# A two-helix minibinder against a Halobacteriovorax DUF177 protein

The surface we are looking at belongs to a DUF177 domain-containing protein from Halobacteriovorax. It is a patchwork of helices, strands and loops, where glutamates lie beside hydrophobic side chains. A 66-residue minibinder covers it with two helices.

The target sequence is: MLQRDIKDNLEEFARIESFLDEERSYELDKGCEWVNDLLAELEENLEEDEKDPENRKMSVNLKIKRKSIPSYGEGLIVRGDFSGNFLTPCIKCLAPAAETCQGEFEAVFITDKFEKAEEFDETLSLWADNSELEVYFHNRGKCHIKKVVHEHIFLGLNPYPLHSEDCKGLCGTCGSDLNHEDCGHGAQ

The starting binder is: MSKKEEIIKEILQLLEDFAEKADKKYKEAYEKGSSKRQDKRMLLQIPEELQQAMREILRLRKRLRS

Folding the sequences together gives this model.
């Protein structure tokens, strides 16, 4: 049995002319440069000795096709999902906290000459390909795929990263990590 | 107050401010849930502010270690 051709790499900018109306599938991980860069950005606020580059992961699955979009010309439809795990500073004690992310999106890139069109003043979406698609704009056929993934990751991030539900935080006097020390200053 | 104690207090204040901004992000995301252009711009601004706040906190932590 022949398997579908599934690509394991994709450039950060995809060109519309490189695609056809047949859907192309991608299964990307940190072997893909811009996926690895996203993982590195998620851990940017850790010291180098606190980062865990061997264990952090990001899986990005994309299905991409070119389609003529009524009134907007040629577009690139990008449907995808992602999941990942990484470390980030605990908001109470600053120790590395394990975090995950996941999400999905359905997007279309259309020419940026429509960026100021009245119909997009309030809502960046359009109906095409039997679905409501989130609108992004390309510059002369260059579609910034990383931007779509980056935005969806960051919109879904946990704003309260804790290394433990029981985190005791830092001492207000000496900054000691109260999870591991009793500095003797008392805490509220 | 020693210089070290001043840095610790600043870190703790920034962590409290971080938590307040995080509460705002949670509330806005929960209450809106739309792809409106203005809402998306506002919602993306908050993760950027959180990342900036943590970067400042860690810069201060480096000063404690030096």
């Amino acid at each position: 049995m022949l398997q579908r051709d599934i690509k394991d790499n994709l450039e950060e900018f995809a060109r519309i002319e490189s695609f056809l109306d047949e859907e192309r599938s991608y299964e990307l991980d940190k072997g893909c440069e811009w996926v690895n860069d996203l993982l590195a950005e998620l851990e940017e606020n850790l010291e180098e000795d606190e980062k865990d580059p061997e264990n952090r992961k990001m899986s990005v699955n994309l299905k991409i096709k070119r389609k003529s979009i009524p009134s907007y010309g040629e577009g690139l439809i990008v449907r995808g999902d992602f999941s990942g795990n990484f470390l980030t500073p605990c908001i109470k004690c600053l120790a590395p906290a394990a975090e995950t992310c996941q999400g999905e999106f359905e997007a279309v890139f259309i020419t940026d000459k429509f960026e100021k069109a009245e119909e997009f003043d309030e809502t960046l979406s359009l109906w095409a390909d039997n679905s409501e698609l989130e609108v992004y704009f390309h510059n002369r056929g260059k579609c910034h795929i990383k931007k779509v993934v980056h935005e969806h990751i960051f919109l879904g991030l946990n704003p309260y990263p804790l290394h433990s539900e029981d985190c005791k935080g830092l001492c207000g006097t000496c900054g000691s990590d109260l999870n591991h020390e009793d500095c003797g200053h008392g805490a509220q | 107050m020693s210089k070290k104690e001043e840095i610790i207090k600043e870190i703790l204040q920034l962590l409290e401010d971080f938590a307040e901004k995080a509460d705002k992000k949670y509330k806005e995301a929960y209450e809106k849930g739309s792809s409106k252009r203005q809402d998306k711009r506002m919602l993306l601004q908050i993760p950027e502010e959180l990342q900036q706040a943590m970067r400042e906190i860690l810069r201060l932590r480096k000063r404690l270690r030096s």

Every structure and outcome here comes from prediction, and nothing has been measured. Each mutant is built on the best design so far, the incumbent, and compared with it. Substitutions are always in the binder.

## 1. L44→W, Q51→H, R55→E

In the second helix, L44 rests on target E151 and L155. Q51 touches target E44 and F154 and hydrogen-bonds to N45, while R55 forms a salt bridge with target E44.

The mutant scores below the incumbent and cannot be placed reliably. Turning R55 into an acid beside a glutamate may cause repulsion, though either other substitution could contribute.

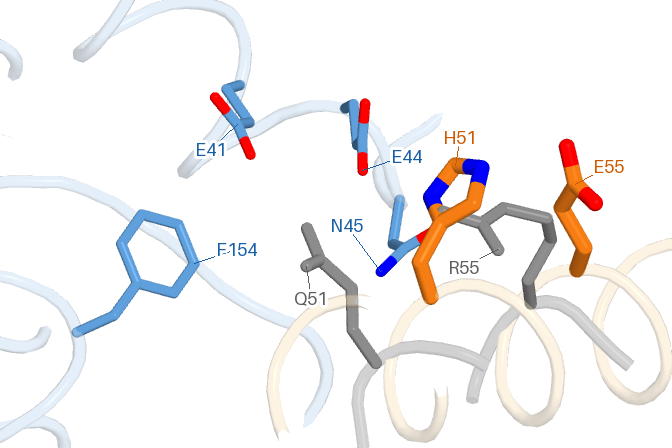
Q51→H and R55→E near target E41, E44, N45 and F154, with old side chains gray, new ones orange and target residues blue. In every panel, a dashed line is a polar contact in that particular model; a bond that most other predictions lack is treated as absent in the text.

## 2. L12→K, M54→A, L58→F

L12 lies against target L170 and G172, M54 against target N45, P89 and L94, and L58 against target N45.

This one scores far below the incumbent, with no trustworthy binding geometry. Lysine brings charge to a hydrophobic contact and alanine removes most of a well-surrounded side chain, so there are several suspects.

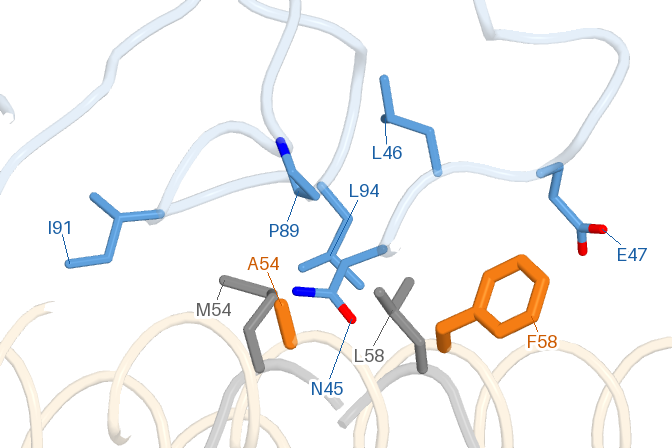
M54→A and L58→F near target N45, E47, P89 and L94.

## 3. I8→Y, I11→W, R61→Y

I8 meets target C174 and G175, I11 grazes target L94, and R61 pairs with target E47 and E50.

The score falls far below the incumbent's, and the placement is uncertain. Three large aromatics may crowd the interface, and tyrosine cannot supply arginine's charge.

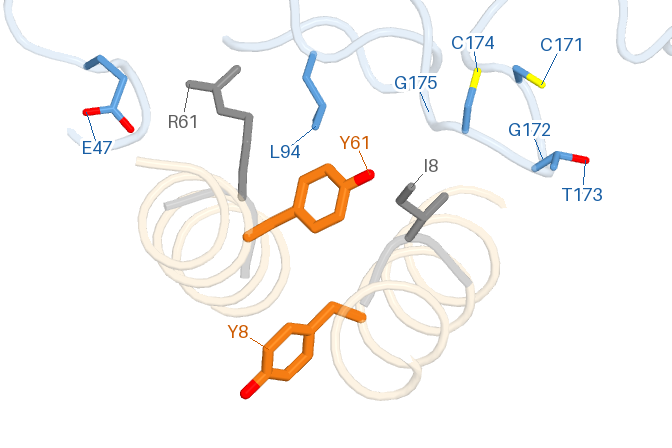
R61→Y and I8→Y, overlaid on the earlier pose, with target E47, L94 and C171 through G175.

## 4. M54→W

Now M54 changes alone, amid target N45, P89 and L94.

Tryptophan scores below methionine. It keeps those neighbors and adds target I91, but elsewhere contacts shift: binder L12 leaves target G172, and binder A22 leaves target Y160. The rigid ring probably nudges the binder out of position where a flexible methionine fits.

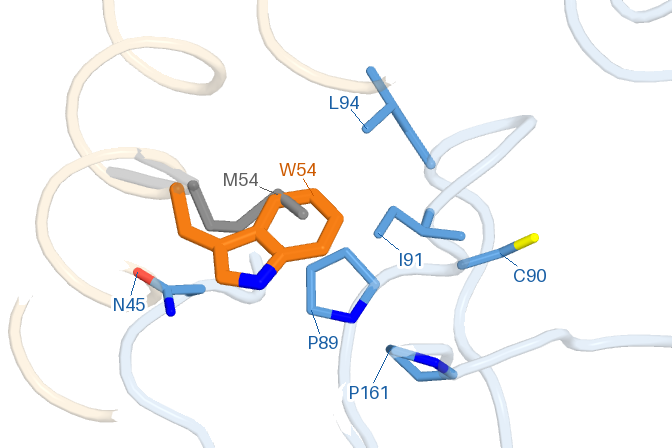
M54→W with target N45, P89, I91 and L94.

## 5. A22→L

A22, in the first helix, sits against target P159 and Y160.

The mutant scores level with the incumbent, which stays. Leucine touches the same pair. Binder D23 loses its hydrogen bonds to target Y160 while the second helix gains contacts, so the effects may cancel.

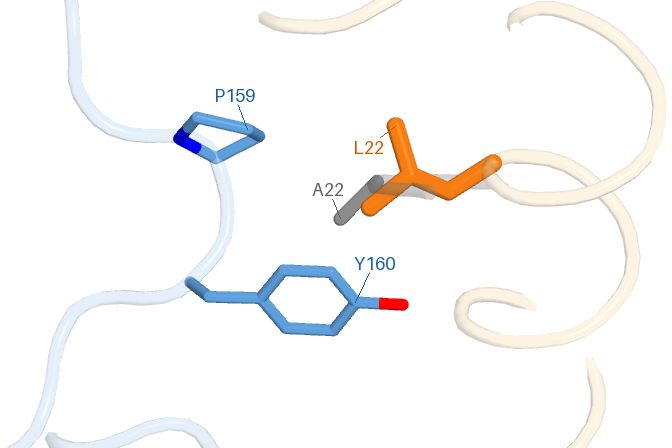
A22→L beside target P159 and Y160.

## 6. L15→Q

L15 makes a hydrophobic contact with target I91.

Glutamine scores above leucine, and this mutant becomes the incumbent. Q15 hydrogen-bonds to the backbone of target I91 and K92, and binder L50 now reaches target P159. The likely lesson is that even a hydrophobic loop offers polar backbone groups, which an amide can satisfy and leucine cannot.

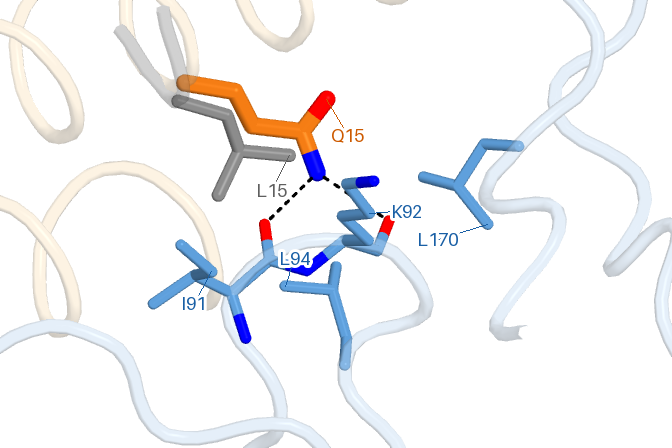
L15→Q with target I91, K92, L94 and L170.

## 7. L43→H, R55→L, R61→K

In the new incumbent, L43 touches target L155, R55 pairs with target E44, and R61 leans on target L94.

Together the substitutions score far below it, and the prediction settles on no dependable pose. Again the R55 salt bridge is removed, which may matter, but never in isolation.

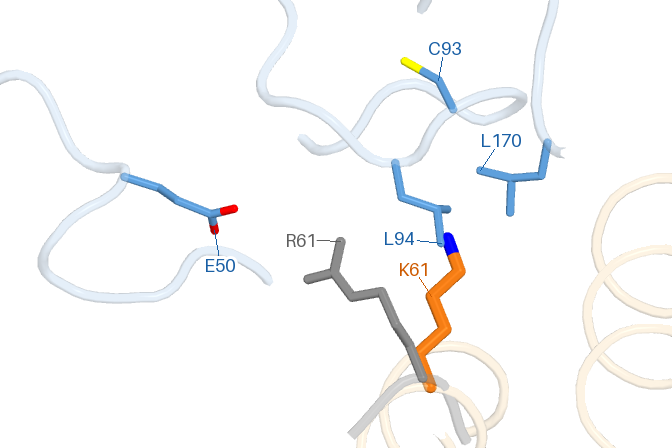
R61→K, overlaid on the earlier pose, near target E50, C93, L94 and L170.

## 8. Q15→I, A22→V, R37→H

Q15 bonds to the target's I91 and K92 backbone, and A22 touches target P159 and Y160. R37 hydrogen-bonds to the backbone of target E115, F120 and E122, and lies along L124.

The result scores below the incumbent. V22 keeps its neighbors, but I15 merely touches target I91, and H37 retains only target L124. The lost hydrogen bonds at both sites are the probable cost.

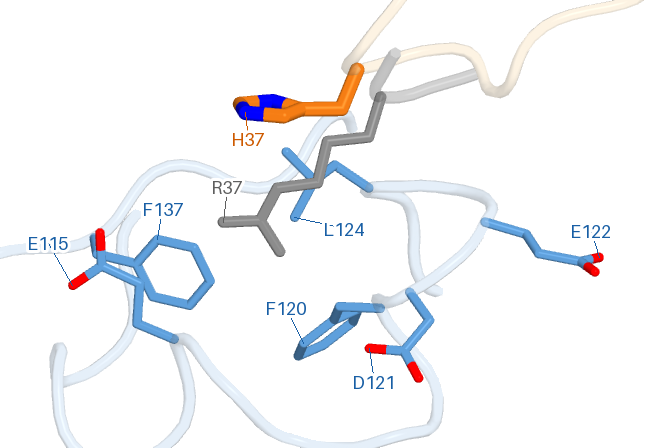
R37→H with target E115, F120, E122 and L124.

## 9. K9→Q

K9 has no consistent partner on the target.

The score is essentially unchanged, and the incumbent stays. Q9 gains a hydrogen bond to the backbone of target G172, but an exposed bond may do little better than water.

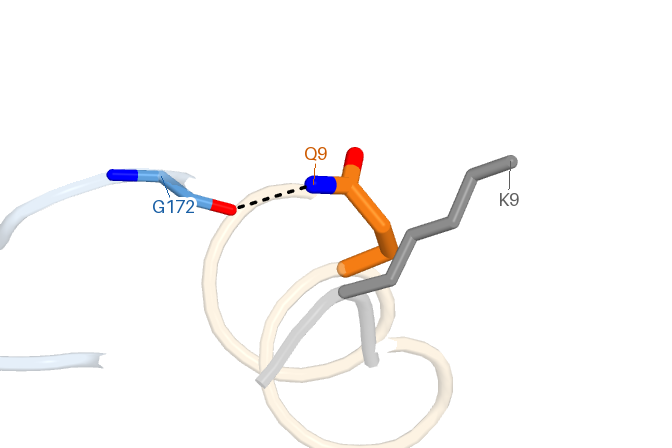
K9→Q beside target G172.

## 10. P47→W

Binder P47 rests against target F154.

The mutant roughly ties with the incumbent and is not kept. Tryptophan reaches target L157 as well, but binder Q51 loses its contacts with target E41, E44 and N45. The gain seems to be paid for one helical turn away.

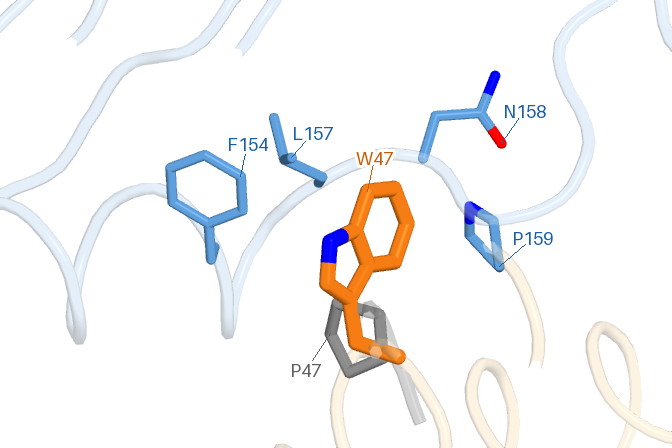
P47→W with target F154, L157, N158 and P159.

## 11. K40→H, Q51→E, K62→L

K40 forms salt bridges with target E134 and E151 and hydrogen-bonds to Y136. Q51 engages target E41, E44 and N45, and K62 pairs with target E47.

Far below the incumbent is where this mutant scores, and its docking is unresolved. Removing two positive charges and adding a negative one plausibly suits these acidic patches poorly.

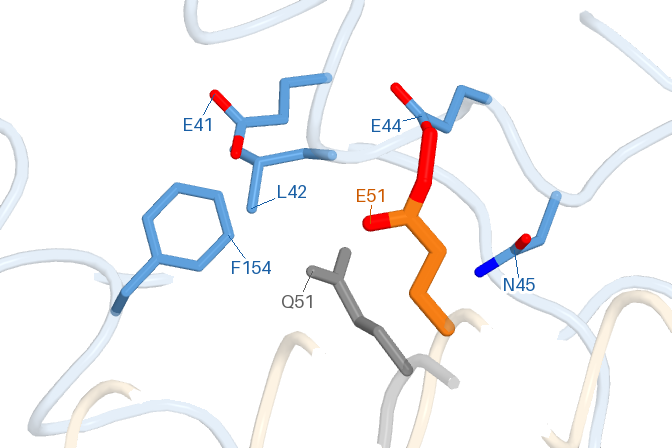
Q51→E among target E41, E44, N45 and F154.

## 12. Y26→F

Y26 makes no lasting contact with the target.

Phenylalanine scores about the same, so tyrosine stays. F26 touches target P159, but neither that contact nor the missing hydroxyl appears to matter much.

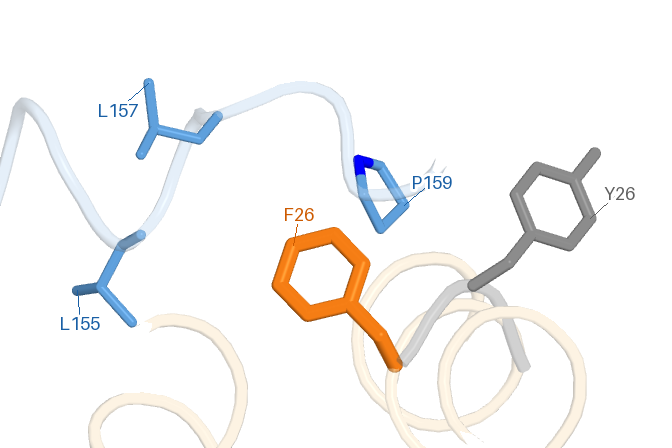
Y26→F, with the old binder overlaid on the new pose, near target L155, L157 and P159.

## 13. F18→Y, R37→K, L50→F

F18 touches target I91, and binder L50 touches target P159. R37 holds the backbone of target E115, F120 and E122 and lies along L124.

This mutant scores far above the incumbent, and all three substitutions carry forward. Y18 spans target I91 and P159 and hydrogen-bonds to the P159 backbone, while F50 meets target I91 and P161. K37 gives up target E115 but keeps the rest, and binder S35 and K36 now engage target E122.

Aromatic rings suit proline surfaces, and lysine preserves a long, charged hydrogen-bond donor. Either may help, but we cannot divide the credit.

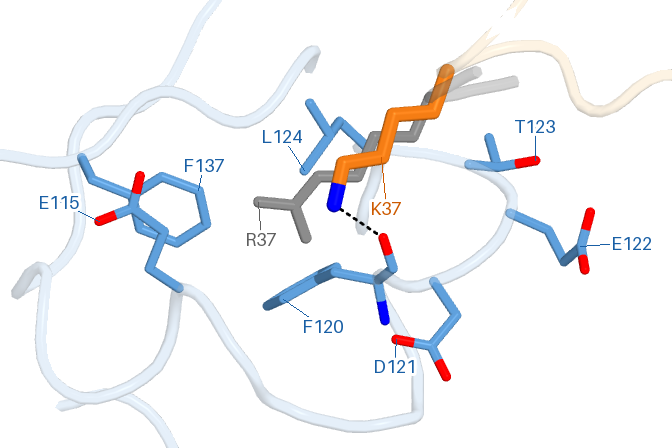
R37→K with target E115, F120, E122 and L124.

## 14. I8→S, Y26→F, L58→F

I8 now covers target G172, C174 and G175. Y26 touches target P159, and L58 touches target N45 and L94.

The combination scores below the incumbent. S8 hydrogen-bonds to the target's G175 backbone but leaves C174, F58 trades target L94 for E47, and F26 stays on target P159. Since Y26→F was neutral earlier, lost hydrophobic contact at 8 or 58 is the likelier cause.

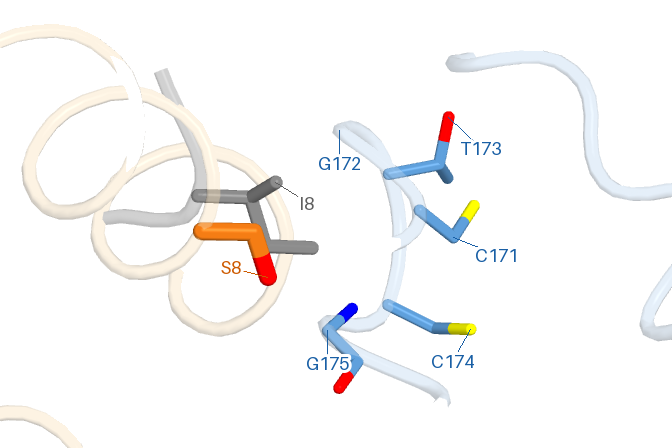
I8→S beside target C171 through G175.

## 15. K36→R, P47→G, L58→Y

K36 makes a backbone-to-backbone hydrogen bond with target E122 and touches T123. P47 rests on target F154, and L58 on target N45 and L94.

Here the score drops far below the incumbent's. R36 and G47 only brush their former partners. Y58 hydrogen-bonds to target E47 but, like F58, leaves target L94. The binder seems to loosen at several points, and glycine may also make its helix floppier.

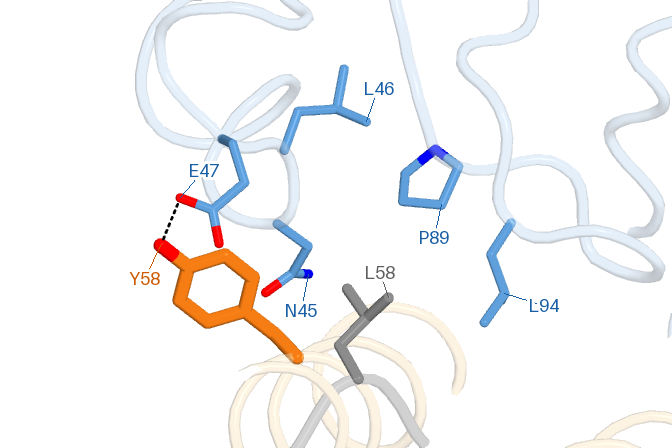
L58→Y with target N45, E47, P89 and L94.

## 16. A19→I

A19 just grazes target Y160.

Isoleucine scores on a par with alanine and is not adopted. It contacts both target I91 and Y160, so there is apparently room here, but the contacts do not explain why filling it brings no gain.

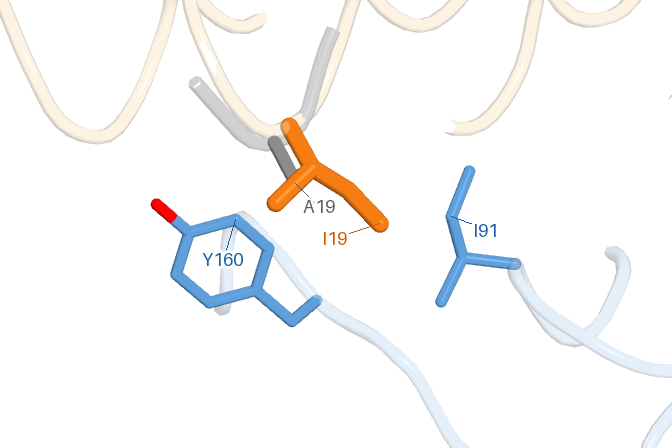
A19→I with target I91 and Y160.

## 17. I8→M, K9→Q, E48→Y

I8 covers target G172, C174 and G175, while K9 and E48 have no regular partners.

The mutant scores even with the incumbent, which stays. M8 exchanges target C174 for L170, Q9 skims target G172, and Y48 hydrogen-bonds to target H150 and touches F154. Binder Q51 loses a hydrogen bond to target N45, which perhaps offsets the additions.

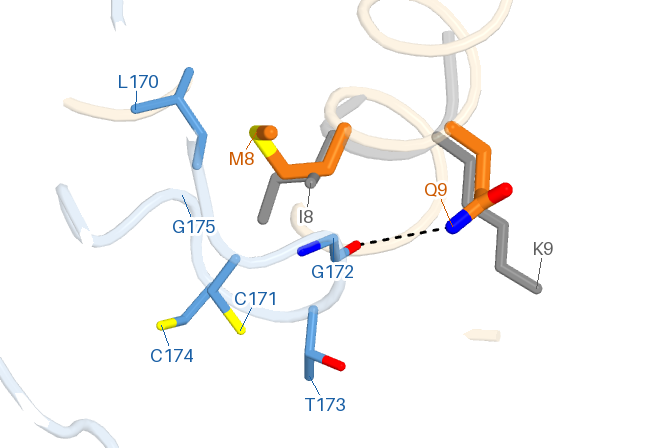
I8→M and K9→Q beside target L170 through G175.

## What this target wants

The best design is mutant 13, carrying L15→Q, F18→Y, R37→K and L50→F. It scores far above the start, with a confidently predicted interface.

Its sequence is: MSKKEEIIKEILQLQEDYAEKADKKYKEAYEKGSSKKQDKRMLLQIPEEFQQAMREILRLRKRLRS

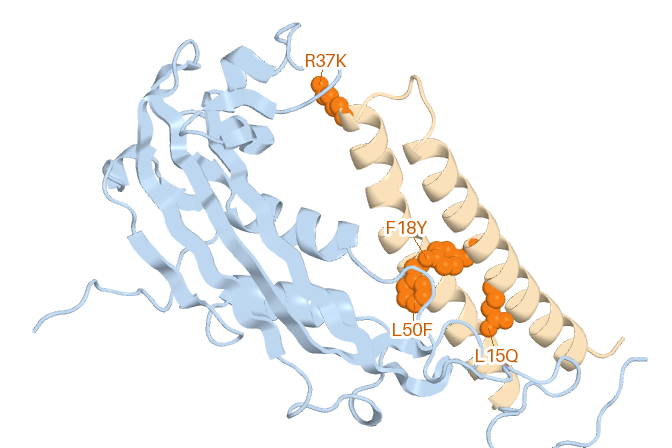
The final complex, with the target pale blue, the binder pale orange and side chains that differ from the start as orange spheres.

The predictions favor a binder that satisfies the target's loop backbones. The clearest case is glutamine at binder position 15, facing target I91 and K92. They also favor, as a set, tyrosine at 18 and phenylalanine at 50 against target I91, P159 and P161, with lysine at 37 along the target's F120 to L124 loop.

Hydrophobic contacts appear best kept moderate in size: binder I8 and L12 at the target's G172 loop, L44 at target L155, and M54 and L58 around target N45 and L94. The acidic patches seem to want positive partners, with binder K40 facing target E134 and E151, R55 facing target E44 and K62 facing target E47. Binder Q51 supplies a neutral amide for target E41 and N45.

The predictions argue against tryptophan at 54. Less certainly, because these came in combinations, they argue against aromatics at 58, acids at 51 or 55, and removing those positive charges. Added contacts at 9, 19, 26 and 47 bring no predicted gain on their own, so ask of each new contact what it satisfies and what it displaces.